User: The target is a DUF4286 family protein from Tannerellaceae: MLVFYTTFHLSHRKYEEGLAYLRTVYIPAATRSGQLRSPRLQRVVHEVEGAEGVSLSVQFGVSDEKTLQAWMCDEGAALHQELVARFGHEMAGFSTVLEELDLI

The starting design is a 69-residue minibinder: MKRTYYFLVWVIDEQGGEFKVKFFPAKTEAESDEEAAAKLRRFLDWFLKNGDKHSADEVREELIRILSQ

Computed backbone of the complex, before any changes:
């Protein structure tokens, strides 16, 4: 099981709009096909001193890299373009892929 | 001990009054997850403050500079 982890860093001005957009547009759209599953959304509570914005993290479960790449090249690309078109320089982000390890 | 951290960073490219996303693979060496995350946060804050004043190439160069520290 892989985890597609994305951080969205939003200006203070656009934070509330960005949070609402992630909840109501991005996450529902990203999970619609079932390729990405089990969404999680968190806010970073300890920002660096004087931070220009607030970070939100979104994670999705995905079965393998092939599935993730297929989603990224199609639905993911379109969704990220929509985010950038809407928020412009008020939002930035990065993504990484994690392997979920067993606890037991 | 330093480890190599790999990320996919979104670089915004403004062309003709429109914002286009470009995905940029990036890496950094850091002694901990916290150190790697701190470098990325410095870049993200820099972008919120300065990104509209720079071209996409300049933004990418700043990312590389921060990740090399």

How does it sit on the target?

Advisor: The structures and outcomes here are all model predictions, untested by experiment. The binder's first strand pairs with a target strand, with backbone hydrogen bonds from binder Leu8 and Trp10 to target Ser95 and Gly93. Its second strand lays Phe19, Val21 and Phe23 along the target's helical surface, around His80 and Val84. The binder's helix, through Leu44, Asp45, Phe47 and Leu48, covers target His9, Glu52 and the stretch from His89 to Phe94.

User: What does L44Y do in the binder's helix?

Advisor: This variant scores far below the starting design. Leu44 rests against target His9, Ala92, Gly93 and Phe94, whereas tyrosine leaves the binder without a reliable placement. Its larger, polar-tipped ring may not fit so close to the target's sheet.

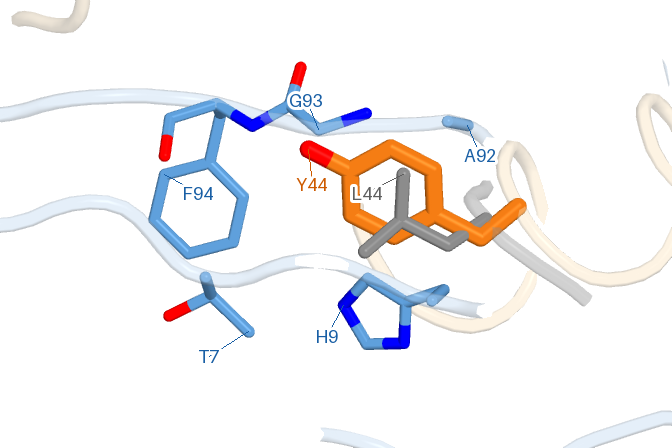
L44Y, with the old side chain in gray, the new one in orange, and target Thr7, His9, Ala92, Gly93 and Phe94 in blue. The close-ups each come from a single predicted structure, whose polar contacts are dashed; a bond that most other predictions lack is treated as absent in the text.

User: And W10F, on the first strand?

Advisor: It is more likely to bind, by the model, and becomes the current lead. Phenylalanine keeps the backbone bond to target Gly93 and the contacts around Thr6, Phe8, His80 and Met91, and adds Phe94. Tryptophan's hydrogen bond to target Ser95 goes, as does binder Phe19's contact with target Gly88. The smaller ring presumably suits this largely nonpolar patch better.

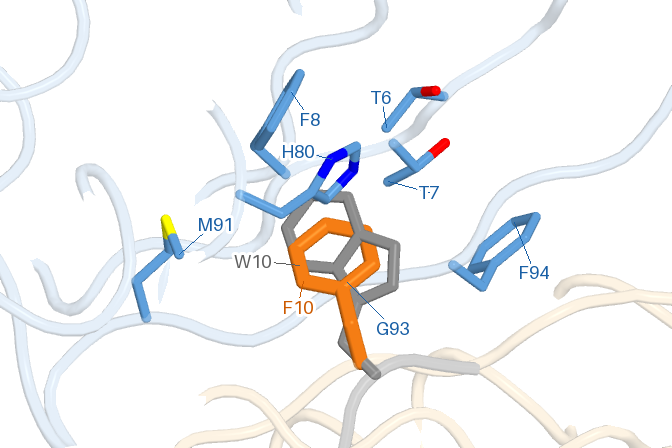
W10F among target Thr6, Phe8, His80, Met91, Gly93 and Phe94.

User: How does A37M fare in the helix?

Advisor: It scores above the current lead and is carried forward with W10F. Alanine makes no consistent contact, while methionine reaches target Tyr5 and Phe94. Its long, flexible side chain probably helps by covering those rings.

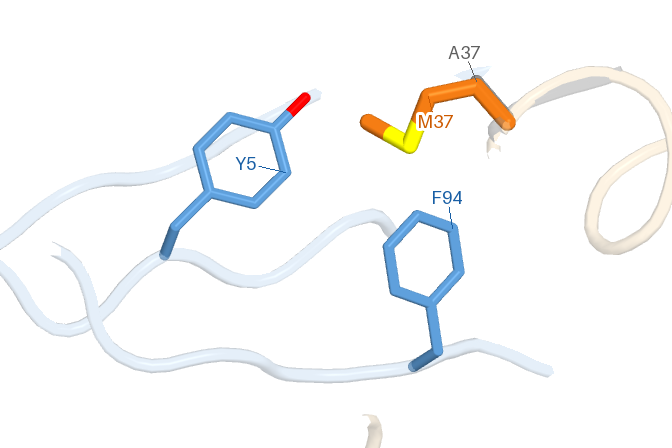
A37M beside target Tyr5 and Phe94.

User: What about L44H?

Advisor: By the model, it is far less likely to bind than the current lead. Leucine's fit against target His9 and Ala92 through Phe94 gives way to an uncertain docking. A flat, polar ring seems a poor substitute for a branched hydrocarbon here.

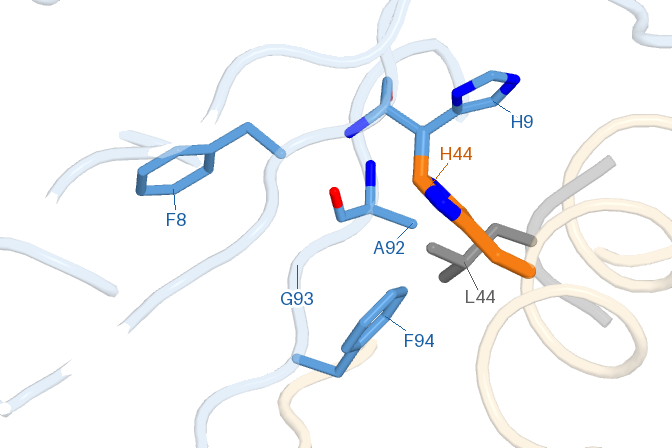
L44H with target Phe8, His9, Ala92, Gly93 and Phe94.

User: And L48H, a helical turn along?

Advisor: This mutation scores far below the current lead. Leu48 touches target His9, Ser11, Glu52, Glu90 and Met91, and with histidine no dependable complex emerges. Although most of these neighbors are polar, leucine may be fitting against their carbon portions in a way histidine cannot.

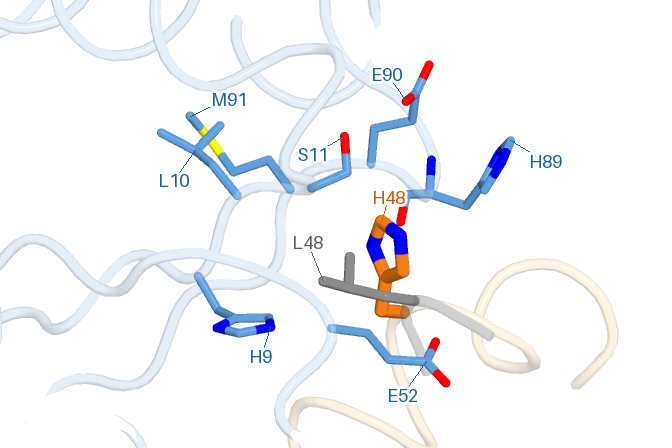
L48H near target His9, Ser11, Glu52, Glu90 and Met91.

User: What happens with L44F?

Advisor: It scores far below the current lead. Phenylalanine meets the same target residues as leucine, and binder Arg41 gains contact with target His9. However, binder Phe10 and Leu48 lose target Met91, and binder Met37 loses target Tyr5. Even a nonpolar ring appears to disturb the surrounding fit, suggesting that shape matters at this position.

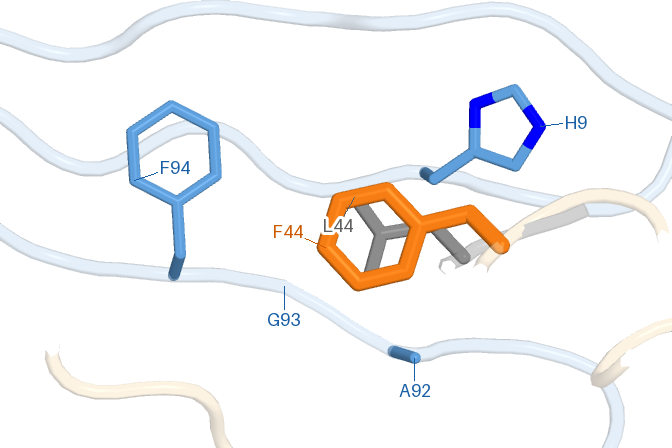
L44F against target His9, Ala92, Gly93 and Phe94.

User: How about Y6Q, on the first strand?

Advisor: It scores about level with the current lead, which stays. Both residues hydrogen-bond to target Thr96 through the backbone, which may explain why the side chain matters little.

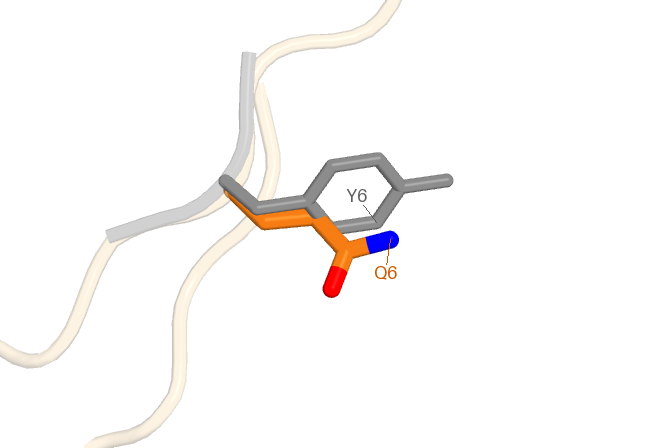
Y6Q, with no target residue near enough to draw.

User: What does V21H do on the second strand?

Advisor: The model makes it far less likely to bind than the current lead. Valine lies against target His80, Gln81 and Val84. Histidine gains a hydrogen bond to the backbone of His80, but both it and binder Phe19 lose their backbone bonds to target Gln81, and binder Phe10 loses target Met91. The ring plausibly shifts the strand along the target helix.

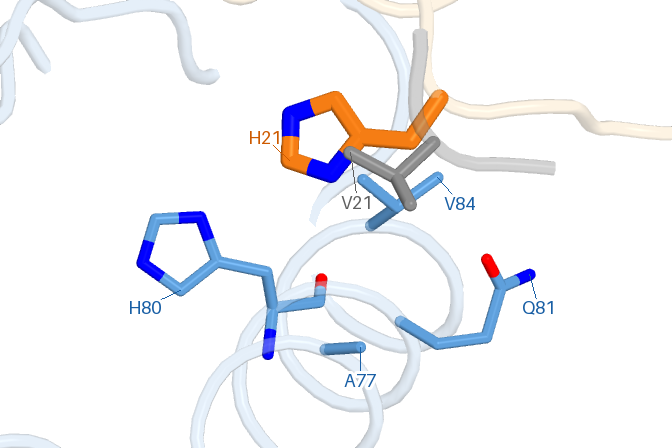
V21H beside target Ala77, His80, Gln81 and Val84.

User: And M37W?

Advisor: The variant roughly ties with the current lead, so Met37 stays. Tryptophan keeps target Tyr5 and Phe94 and also reaches Thr96. Either large hydrophobic side chain seems sufficient for this patch.

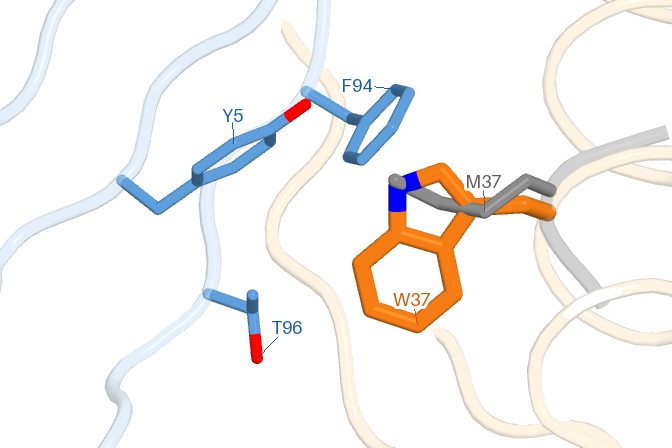
M37W with target Tyr5, Phe94 and Thr96.

User: What about V21A?

Advisor: It scores below the current lead. Alanine retains the backbone bond to target Gln81 and contact with Val84, but no longer nestles against His80 and Gln81. Valine appears to fill a space that alanine leaves partly empty and histidine overfills.

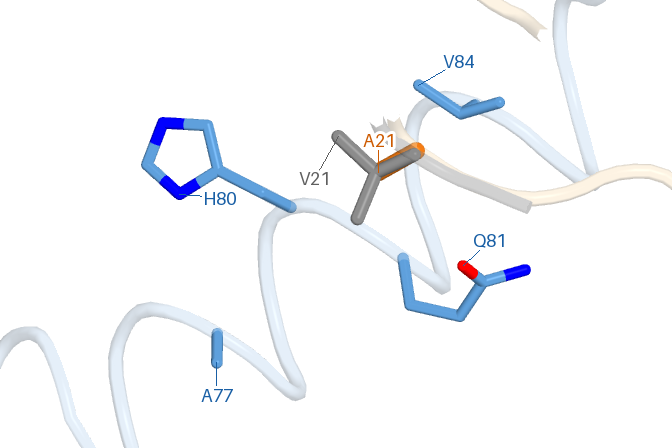
V21A near target Ala77, His80, Gln81 and Val84.

User: How does L8Y fare on the first strand?

Advisor: It is far less likely to bind than the current lead, by the model. The backbone pairing with target Ser95 survives, so the residue's own contacts do not explain the drop. Binder Phe10 loses target Met91 and binder Val21 loses target His80, hinting that the added bulk unsettles nearby packing.

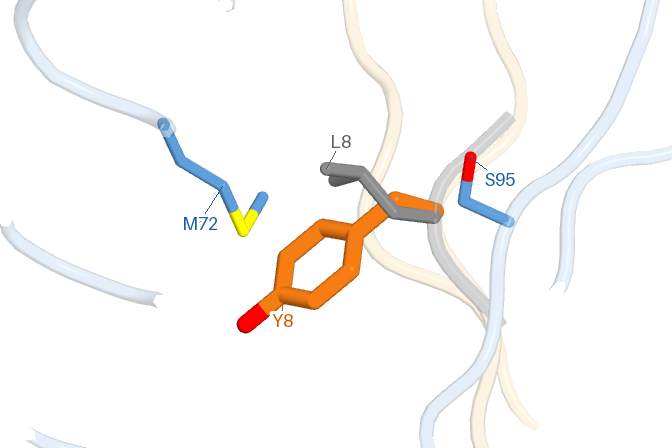
L8Y with target Met72 and Ser95.

User: And F47A, in the helix?

Advisor: This one scores below the current lead. The ring covers target His89 and Ala92, which alanine only grazes. Binder Phe19 picks up target Val84, Gly88 and His89, but that apparently does not make up for the missing ring.

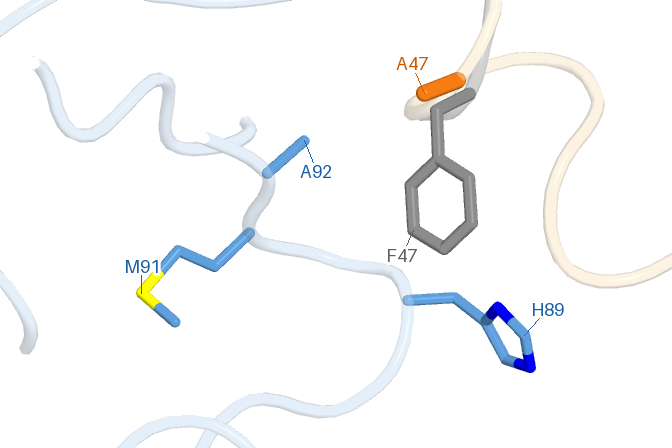
F47A beside target His89, Met91 and Ala92.

User: What does P25D do on the second strand?

Advisor: The prediction is essentially unchanged, and the current lead stays. Neither proline nor aspartate makes lasting contact with the target.

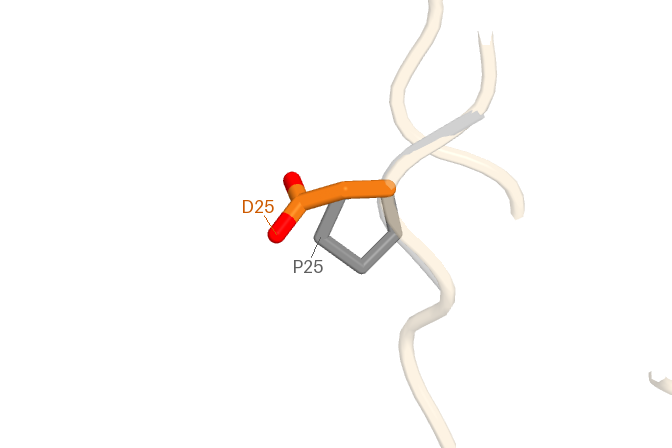
P25D, with no target residue within drawing distance.

User: How about K49R, in the helix?

Advisor: It scores on a par with the current lead and is not kept. Lysine already touches target Glu52, and arginine adds a salt bridge to it. Competition from water may leave that charge pair worth little.

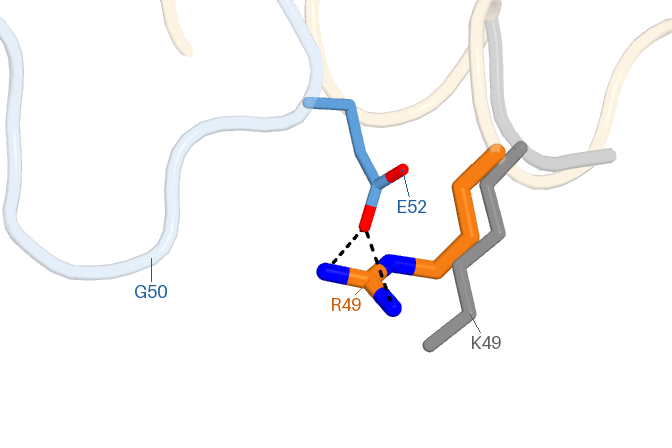
K49R near target Gly50 and Glu52.

User: And D45T, in the same helix?

Advisor: The variant falls far below the current lead. Asp45 hydrogen-bonds to target His9 and the backbone of Glu52 while leaning on Ala51 and Glu52. With threonine, the model cannot place the binder with confidence. A neutral, branched side chain probably cannot reproduce the carboxylate's link between target strand and loop.

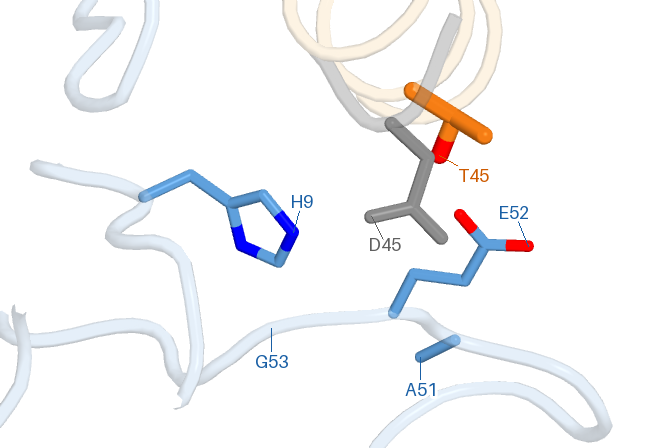
D45T among target His9, Ala51, Glu52 and Gly53.

User: What happens with I12A, on the first strand?

Advisor: It scores far above the current lead and takes its place. Isoleucine touches target Val84, Gly88 and His89; alanine keeps Val84 and Gly88, and binder Phe19 now settles onto that whole patch. Trimming the side chain may let the neighboring ring sit better. Phe19 gains the same contacts in F47A, though, so they alone do not explain the improvement.

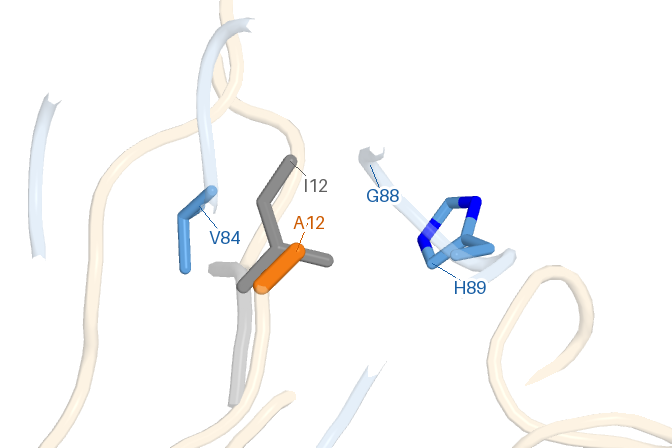
I12A beside target Val84, Gly88 and His89.

User: And D52S, in the loop after the helix?

Advisor: It is about as likely to bind as the current lead, by the model, so Asp52 stays. Both side chains touch target His89, suggesting that the charge is dispensable.

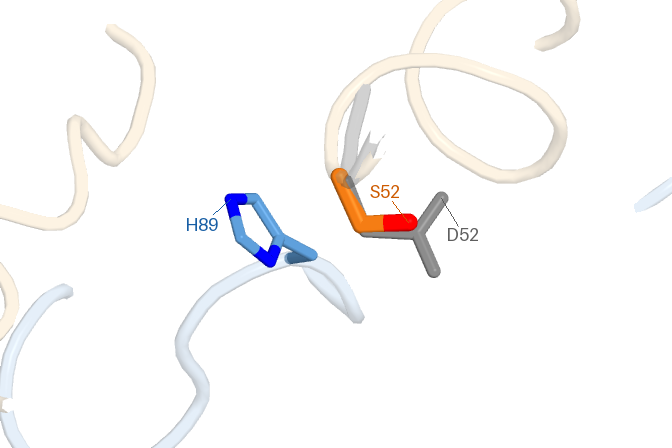
D52S next to target His89.

User: Which design comes out best overall?

Advisor: The one carrying W10F, A37M and I12A, which scores far above the start and has a confidently predicted interface: MKRTYYFLVFVADEQGGEFKVKFFPAKTEAESDEEAMAKLRRFLDWFLKNGDKHSADEVREELIRILSQ

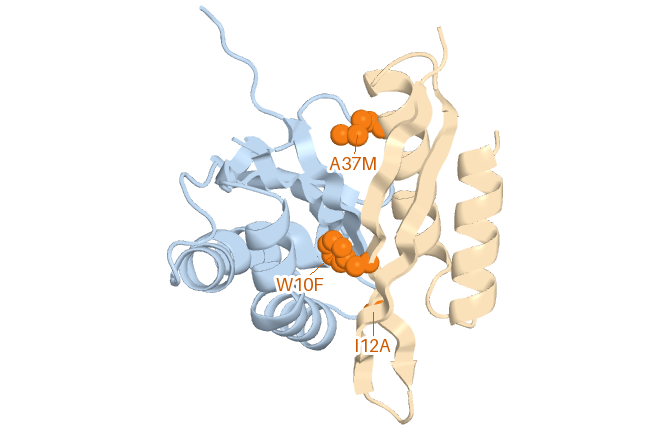
The final complex, with the target in pale blue, the binder in pale orange and the side chains from W10F, A37M and I12A as orange spheres.

User: What does this target want from a binder?

Advisor: The predictions favor a strand paired with target Gly93 and Ser95, surrounded by hydrophobic side chains of well-matched size. On the binder's strands, that means leucine at 8, phenylalanine at 10, a small alanine at 12 beside Phe19, and valine at 21 against the target helix. On the binder's helix, they favor methionine or tryptophan at 37 over target Phe94, leucines at 44 and 48, phenylalanine at 47, and aspartate at 45 to hydrogen-bond with target His9 and Glu52.

They disfavor rings at binder position 44, histidine at 21 or 48, tyrosine at 8, threonine at 45, and trimming 21 or 47 to alanine. Binder positions 6, 25, 49 and 52 tolerate the mutations tried, with no predicted gain.